Interface mutations in an antibody Fv designed against a helix-turn-helix regulator

The starting design was an antibody Fv modelled against a helix-turn-helix transcriptional regulator from Bacilli, with its loops spread over two helices and a loop near the C terminus.

Target sequence: MLGRNIKLLRISENLSQDDLAKKIKVSKQSIYVWEKGEVLPDCENLMILSKYFDISIDSLVNTKLSISKTNTKTSEK

Starting design: VH: EVQLVQSGAEVKKPGASVKVSCKASGYTFTKYHMHWVRQAPGQGLEWIGYIIPRHGTTTYARKFQGRVTMTADTSTSTVYMELSSLRSEDTAVYYCARRLGLIGIILGYWGQGTLVTVSS VL: DVQVTQSPSSLSASVGDRVTITCRSSQSISPDDPYATLSWYLHKPGKAPQLLIYEISSRASGVPDRFSGSGSGTDFTLTISSLQPEDFATYYCQQSNLTSATFGQGTKVEIK

Co-folded model of the target and the binder:
Amino acid sequence: MLGRNIKLLRISENLSQDDLAKKIKVSKQSIYVWEKGEVLPDCENLMILSKYFDISIDSLVNTKLSISKTNTKTSEK
Amino acid sequence: EVQLVQSGAEVKKPGASVKVSCKASGYTFTKYHMHWVRQAPGQGLEWIGYIIPRHGTTTYARKFQGRVTMTADTSTSTVYMELSSLRSEDTAVYYCARRLGLIGIILGYWGQGTLVTVSS
Amino acid sequence: DVQVTQSPSSLSASVGDRVTITCRSSQSISPDDPYATLSWYLHKPGKAPQLLIYEISSRASGVPDRFSGSGSGTDFTLTISSLQPEDFATYYCQQSNLTSATFGQGTKVEIK
């Protein structure tokens, strides 16, 4: 779920994996493995992703993001 | 309540540029993409592109690449769309619109529109 | 580039009529598609467009029950079950993905 949500948020900003990697200062390979679900981001990188996309960690991890169907537990603060 | 208030009507000559503003209120300005849509007389709605106010990054429809520039000023919660090298077919009402959710392009909130007239 | 075509381009109807407008998208939209969706808008002269239906069949806030959306794949329908005087307007479908959107050419609903 997390890797899927990262990909949707990245594509929604019209960013390549390399573009996102540069913006949050990680390797392109890190983005690739996170989106594939092969490796989970550590806590520091989860906080960076949350801040970059302006979305709670709870939503990033626990909510199925979708253009056609939104099921969200997101706090809207 | 979400409000989008646009700048007033403009009359321009061919070859000039126009810059339309859209001031947002009633929500966290940096949380949502802002879109622009136009309608020329006798024509349908045409999507132009969007800006991400949080980052200032933009995505434009292919038709407008190279002629449109969007900017955002987070201190005033205002987005701008500038269209250059104006032609008569650019005469239209231009709308800013905020997307409904955090993903995708479902335009739930609209400005009142700005008439731009391009005439010689 | 996604092409979106509405049918008919215009129609004449009376108050109380059932009106059906169709929309065809060159990009197929799967059920529960995370990457693409279809929406419907109402537009009256001198006013801003108004969102009616999003995510194929969900009514926007304040939109009456007489408006419904349906469809899948490439073919989508907006239905007005009993046309009211305030429903004479132009209707647009919009296909959108995560980074771009395309409006149909519009369907003008006129009083008969």
């Amino acid at each position: 779920m997390l890797g899927r949500n990262i990909k949707l948020l990245r594509i929604s900003e019209n960013l390549s994996q390399d573009d996102l990697a540069k913006k949050i200062k990680v390797s392109k390979q890190s983005i690739y493995v996170w989106e594939k679900g092969e490796v989970l981001p550590d806590c520091e990188n989860l906080m960076i992703l949350s801040k970059y996309f302006d979305i709670s960690i709870d939503s990033l991890v626990n909510t199925k993001l979708s253009i056609s169907k939104t099921n969200t537990k997101t706090s809207e603060k | 309540e979400v409000q989008l208030v646009q700048s007033g009507a403009e009359v321009k000559k061919p070859g000039a540029s126009v810059k339309v503003s859209c001031k947002a209120s009633g929500y966290t300005f940096t949380k949502y993409h802002m879109h622009w849509v136009r309608q020329a007389p006798g024509q349908g709605l045409e999507w132009i592109g969007y800006i991400i106010p949080r980052h200032g990054t933009t995505t434009y429809a292919r038709k407008f690449q190279g002629r449109v520039t969007m900017t955002a000023d987070t201190s005033t919660s205002t987005v701008y769309m500038e269209l250059s090298s104006l032609r008569s077919e650019d005469t239209a009402v231009y709308y800013c619109a905020r997307r409904l959710g955090l993903i995708g392009i479902i335009l739930g909130y609209w400005g009142q529109g700005t008439l731009v007239t391009v005439s010689s | 580039d996604v092409q979106v075509t509405q049918s008919p381009s215009s129609l004449s109807a009376s108050v109380g009529d059932r009106v059906t407008i169709t929309c065809r998208s060159s990009q197929s939209i799967s059920p529960d598609d995370p990457y693409a969706t279809l929406s419907w808008y109402l537009h009256k002269p001198g006013k801003a467009p108004q969102l009616l239906i999003y995510e194929i069949s969900s009514r926007a806030s304040g939109v009456p029950d007489r408006f419904s959306g349906s469809g899948s794949g490439t073919d989508f329908t907006l239905t007005i079950s009993s046309l009211q005087p305030e429903d004479f307007a132009t209707y647009y479908c919009q296909q959108s993905n995560l980074t771009s959107a395309t409006f149909g050419q519009g369907t003008k609903v006129e009083i008969k």

Binder residues carry the prefix VH or VL and are numbered sequentially along each chain; unprefixed residues belong to the target. VH Arg54 formed a salt bridge with Glu13 and, like VH His55, hydrogen-bonded to the Tyr52 backbone. VH Ile103, VL Tyr35, VL Leu98 and VL Thr99 covered a hydrophobic surface comprising Leu8, Leu9, Ile11, Leu65 and Ile67, while VL Glu55 lay against Ser68. All structures and outcomes were computed, and none was measured in an assay.

Incorporating VH p.Lys31Tyr was predicted to reduce affinity. The lysine had only grazed Asp54 and Glu76, whereas the tyrosine rested on Asp54. Packing perhaps compensated poorly for the loss of positive charge near these acids. The starting design was retained.

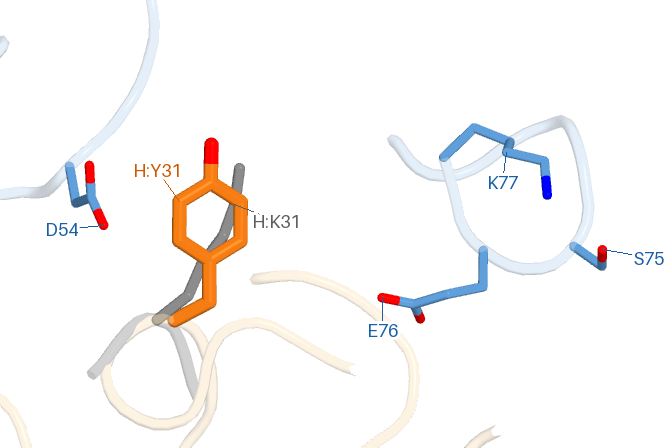
VH p.Lys31Tyr near Asp54 and Glu76, with the old side chain gray, the new one orange and target residues blue. Throughout, dashed lines are the polar contacts of just the one model drawn; the text follows the consensus of the predictions, so the two can differ.

VL p.Glu55Ser gave a better predicted binder and was carried forward. Serine stayed against Ser68 and added a hydrogen bond to its backbone, suggesting that a small, uncharged residue suited this loop. Elsewhere, VH His55 bonded to Glu13, VH Arg99 bonded to Ser12, and VH Leu100 reached Thr70.

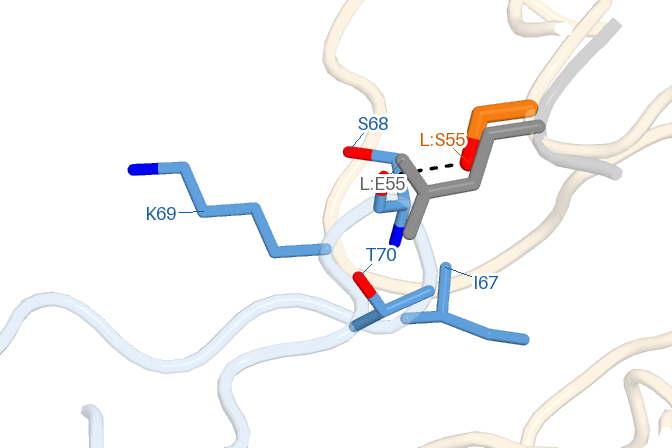
VL p.Glu55Ser beside target residues Ile67 to Thr70.

When VH p.Thr30Phe/VL p.Thr37Arg was made, the variant was predicted to bind far worse than the best design so far. VH Thr30 had skimmed Asp54, and VL Thr37 had rested on Ile67. The variant could not be placed reliably, so its contacts offered no explanation.

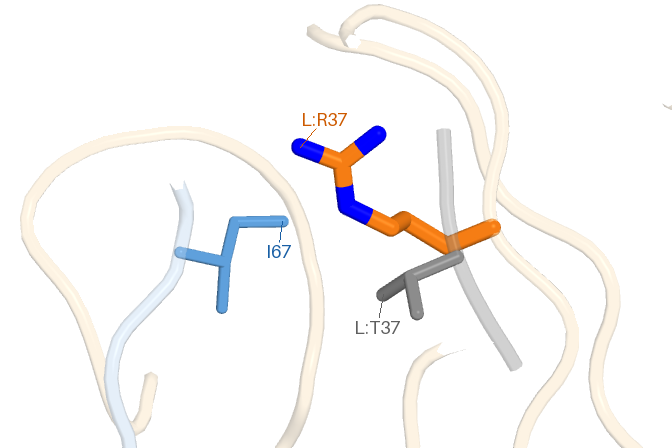
VL p.Thr37Arg with target Ile67.

Incorporating VL p.Pro34Val/p.Tyr35Trp left predicted affinity about the same, and the pair was not kept. Valine preserved the proline's contacts with Leu8 and the Ile67 backbone and added Arg4 and Ser66. Tryptophan extended beyond Leu8 to Lys7 and Ile11. The broader packing may have been offset by loss of the bond between VH His55 and Glu13.

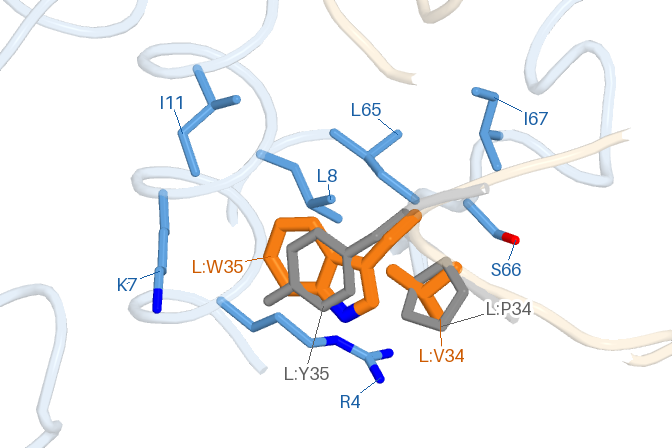
VL p.Pro34Val/p.Tyr35Trp with target Arg4, Lys7, Leu8, Ile11 and Ile67.

VH p.Ile52Val/VH p.Leu100Met/VL p.Pro34Glu gave a better predicted binder, which became the best design so far. The VH mutations maintained packing against Glu13 and Thr70, respectively. VL Glu34 exchanged the proline's Leu8 and Ile67 contacts for a salt bridge with Arg4. This charge pairing was a plausible contributor, although no mutation was tested alone.

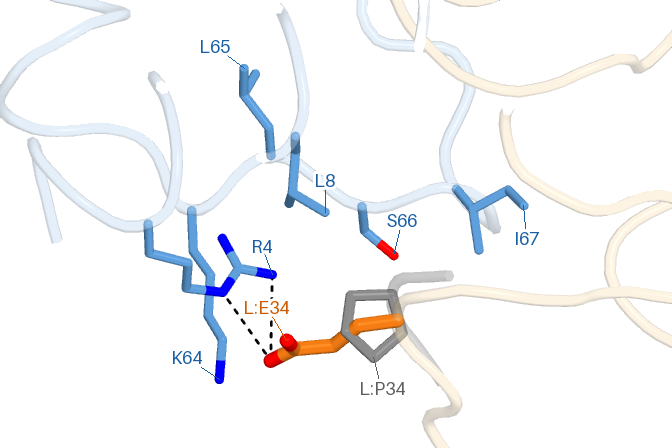
VL p.Pro34Glu with target Arg4, Leu8 and Ile67.

With VH p.His55Arg/VL p.Asn97Ser, the Fv was expected to bind about equally well. Arginine reproduced the histidine's packing and backbone hydrogen bond at Tyr52, and VL residue 97 remained marginal to Ile67. Neither mutation was retained.

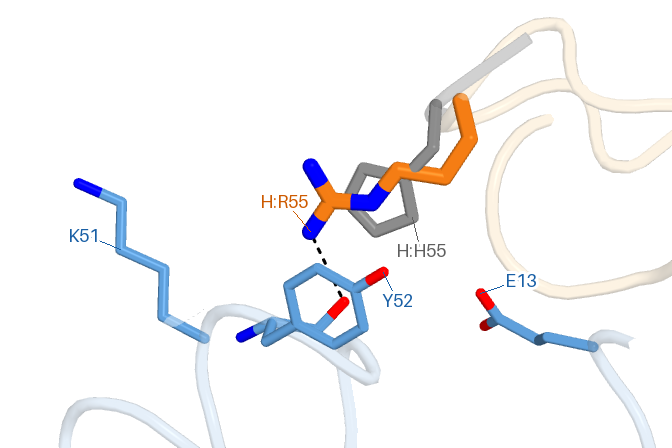
VH p.His55Arg with target Glu13, Lys51 and Tyr52.

Incorporating VH p.Met100Leu/VL p.Glu34Pro/VL p.Ser55Glu lowered predicted affinity. These reversions loosened the Thr70 contact and removed both the Arg4 salt bridge and the hydrogen bond to the Ser68 backbone. Any of the losses could have contributed.

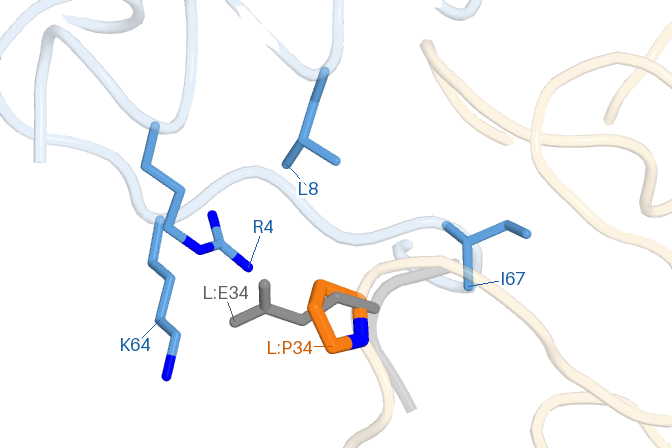
VL p.Glu34Pro with target Arg4, Leu8 and Ile67.

VH p.Met100Leu/VH p.Ile103Val/VL p.Ser55Glu yielded a poorer predicted binder than the best design so far. VH Ile103 had touched Leu8, Leu9, Ser12, Leu65, Ser66 and Ile67, but the shorter valine reached only Ser66. Packing on Thr70 and the Ser68 backbone bond were also lost, so the decline could not be assigned to valine.

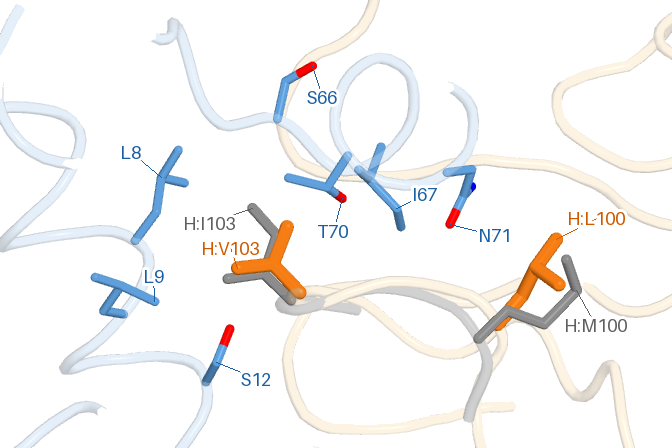
VH p.Met100Leu/p.Ile103Val with target Leu8, Leu9, Ser66, Ile67 and Thr70.

When VH p.His55Lys/p.Met100Leu was made, the Fv was predicted to bind worse. Lysine kept the Tyr52 contacts and gained a salt bridge with Glu13, and leucine still met Thr70. However, VH Arg99 and VH Ile103 both lost hold of Ser12, which may have outweighed the new charge pair.

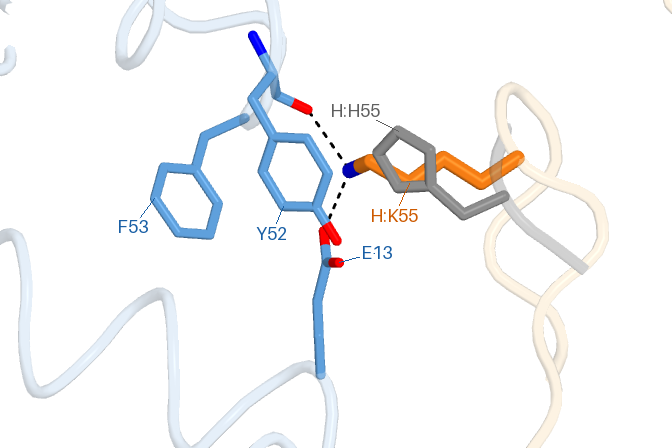
VH p.His55Lys with target Glu13, Tyr52 and Phe53.

Incorporating VH p.Lys31Arg/p.Tyr50Asn/p.Ile103Val scarcely altered predicted affinity, and the variant was set aside. Arginine kept the lysine's bond to the Asp54 backbone and added packing and a salt bridge there. Asparagine lost the tyrosine's bond to the Ser12 backbone, and valine retained only Leu9 and Ser66. Gains and losses may have cancelled.

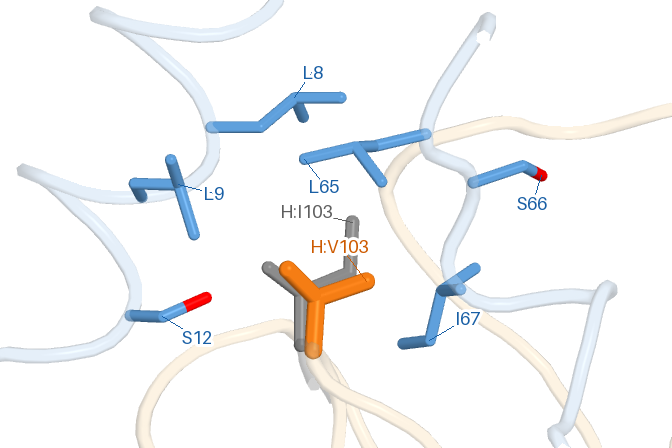
VH p.Ile103Val with target Leu8, Leu9, Ser12 and Leu65 to Ile67.

VH p.Gly26Lys/VH p.Arg98Leu/VL p.Thr99Asp produced a far poorer predicted binder. VL Thr99 had packed against Ile11 and Asn14, which aspartate hardly reached, and a carboxylate probably suited the nonpolar Ile11 poorly. Neither VH position engaged the target steadily before or after, although indirect effects on loop shape remained possible.

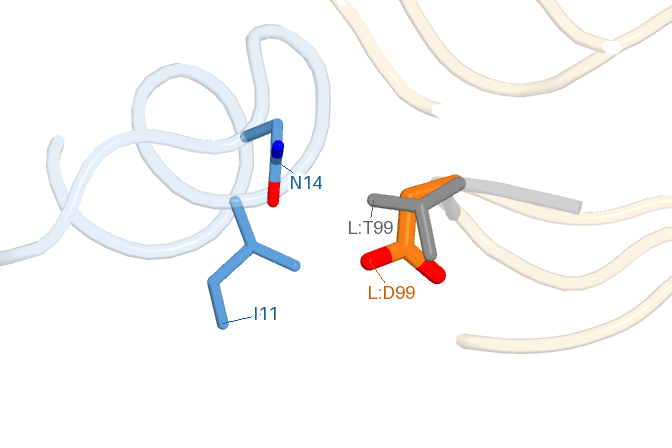
VL p.Thr99Asp with target Ile11 and Asn14.

With VL p.Ser55Glu alone, the Fv was expected to bind worse. Glutamate still lay against Ser68, but its hydrogen bond went to the backbone of Thr70 instead. Contacts from VH His33 to Glu13, VH Arg99 to Ser12 and VL Tyr54 to Thr70 disappeared. This mutation might therefore explain much of the decline in the earlier combinations containing it.

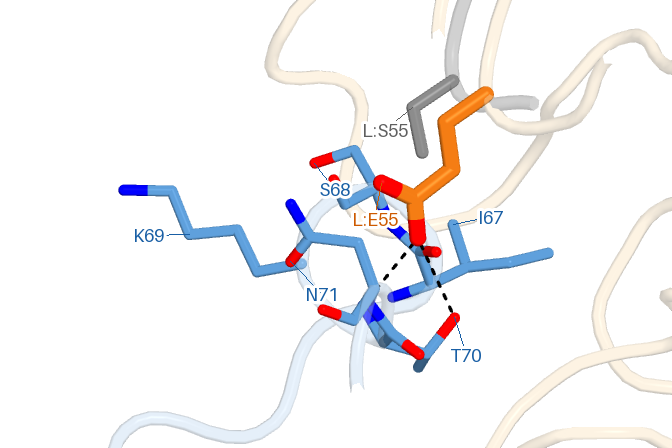
VL p.Ser55Glu beside target residues Ile67 to Asn71.

Incorporating VH p.Lys31Asn/p.His55Trp sharply reduced predicted affinity. Asparagine lost the bond to the Asp54 backbone, and tryptophan leaned on Tyr52 without bonding to its backbone. Neighbouring VH Arg54 also lost its Glu13 salt bridge and Phe53 contact, suggesting a wider disturbance of this polar region.

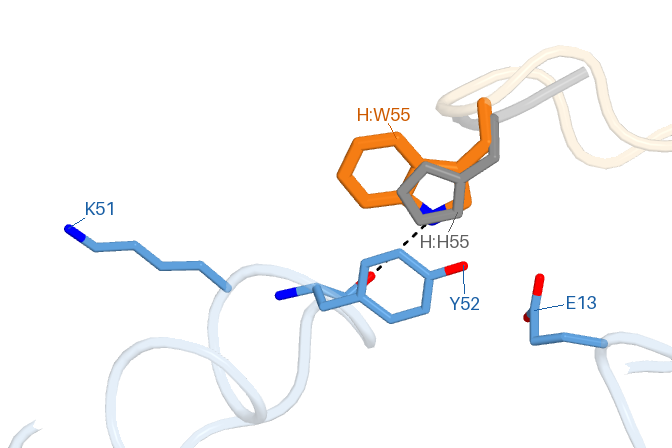
VH p.His55Trp with target Glu13, Lys51 and Tyr52.

VH p.Thr57Tyr/VL p.Tyr35Gln gave a poorer predicted binder. The new tyrosine reached Leu15, Asp19 and Lys23, where threonine had made little contact, but VH His55 traded its Tyr52 backbone bond for other hydrogen bonds. Glutamine stayed against Leu8. These contacts did not clearly account for the decline.

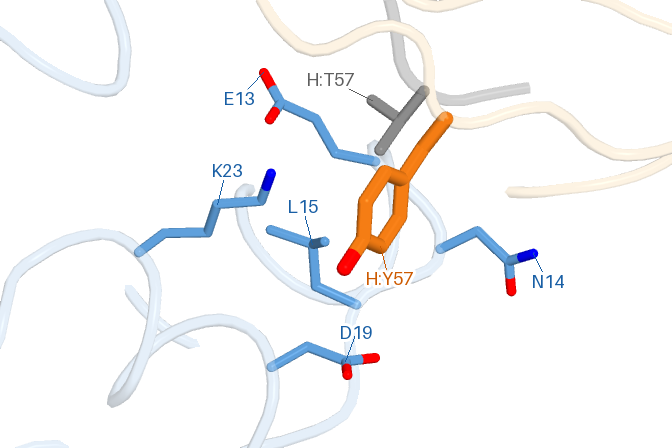
VH p.Thr57Tyr with target Leu15, Asp19 and Lys23.

When VH p.Leu102Ile/VH p.Gly104Leu/VL p.Tyr35Gly was made, the Fv was predicted to bind about equally well, and the mutations were not adopted. VH residue 102 left Asn71, VH residue 104 remained peripheral, and glycine gave up the tyrosine's Leu8 contact. The pose shifted and VL Glu34 settled against Arg4 and Leu8, possibly compensating.

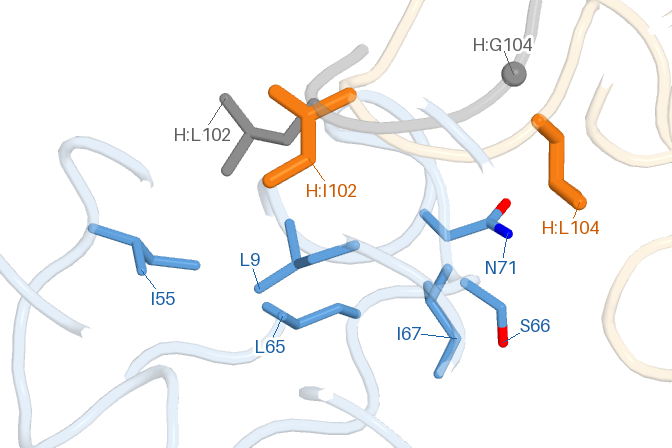
VH p.Leu102Ile/p.Gly104Leu with target Leu9, Ile55, Leu65, Ser66 and Asn71.

Incorporating VH p.Arg54Asn/VL p.Ser55Ala raised predicted affinity, and both mutations were kept. Asparagine surrendered the arginine's packing and Glu13 salt bridge but bonded to the backbone of Lys51 as well as Tyr52, while VH Thr30 gained a bond to Asp54. Alanine rested on Ser68 without the serine's hydrogen bond. Shorter side chains may have fitted more closely, although their separate effects were unresolved.

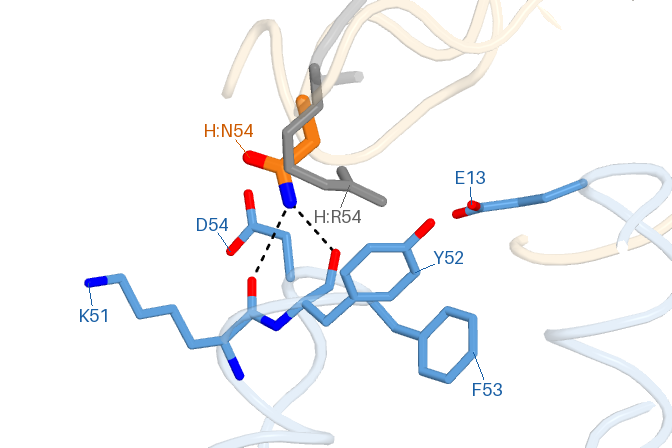
VH p.Arg54Asn with target Glu13 and Lys51 to Asp54.

This variant was the best overall and was predicted to bind far better than the starting design. It carried VH p.Ile52Val/p.Arg54Asn/p.Leu100Met and VL p.Pro34Glu/p.Glu55Ala.

Final design: VH: EVQLVQSGAEVKKPGASVKVSCKASGYTFTKYHMHWVRQAPGQGLEWIGYIVPNHGTTTYARKFQGRVTMTADTSTSTVYMELSSLRSEDTAVYYCARRMGLIGIILGYWGQGTLVTVSS VL: DVQVTQSPSSLSASVGDRVTITCRSSQSISPDDEYATLSWYLHKPGKAPQLLIYAISSRASGVPDRFSGSGSGTDFTLTISSLQPEDFATYYCQQSNLTSATFGQGTKVEIK

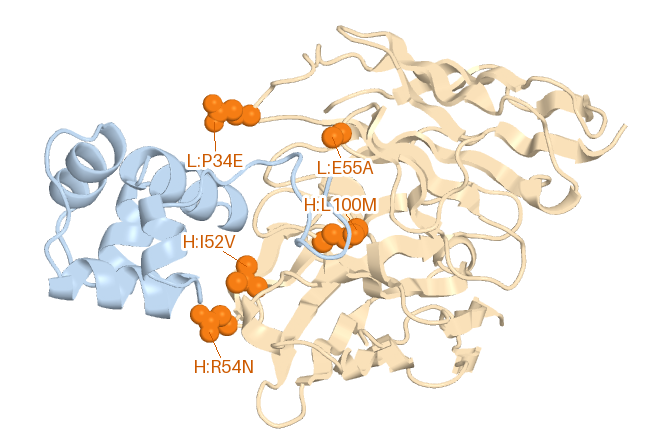
The final complex, with the target pale blue, the binder pale orange and side chains differing from the start as orange spheres.

Overall, the predictions favored hydrophobic coverage of Leu8, Leu9, Ile11, Leu65 and Ile67, supplied chiefly by VH Ile103 and VL Leu98 with VL Tyr35 and VL Thr99. Alongside it, they favored hydrogen-bonding side chains at VH 54 and VH 55, facing Lys51, Tyr52 and Glu13, and a positive residue at VH 31 near Asp54. The best-isolated preference was for serine over glutamate at VL 55, and the acceptance of alanine suggested that small size and neutrality beside Ser68 mattered more than the hydroxyl. VL Glu34 opposite Arg4 and VH Met100 on Thr70 were favored only as part of a combination. The predictions argued directly against glutamate at VL 55 and tyrosine at VH 31 and, on evidence from combined mutations only, against arginine at VL 37, aspartate at VL 99 and tryptophan at VH 55.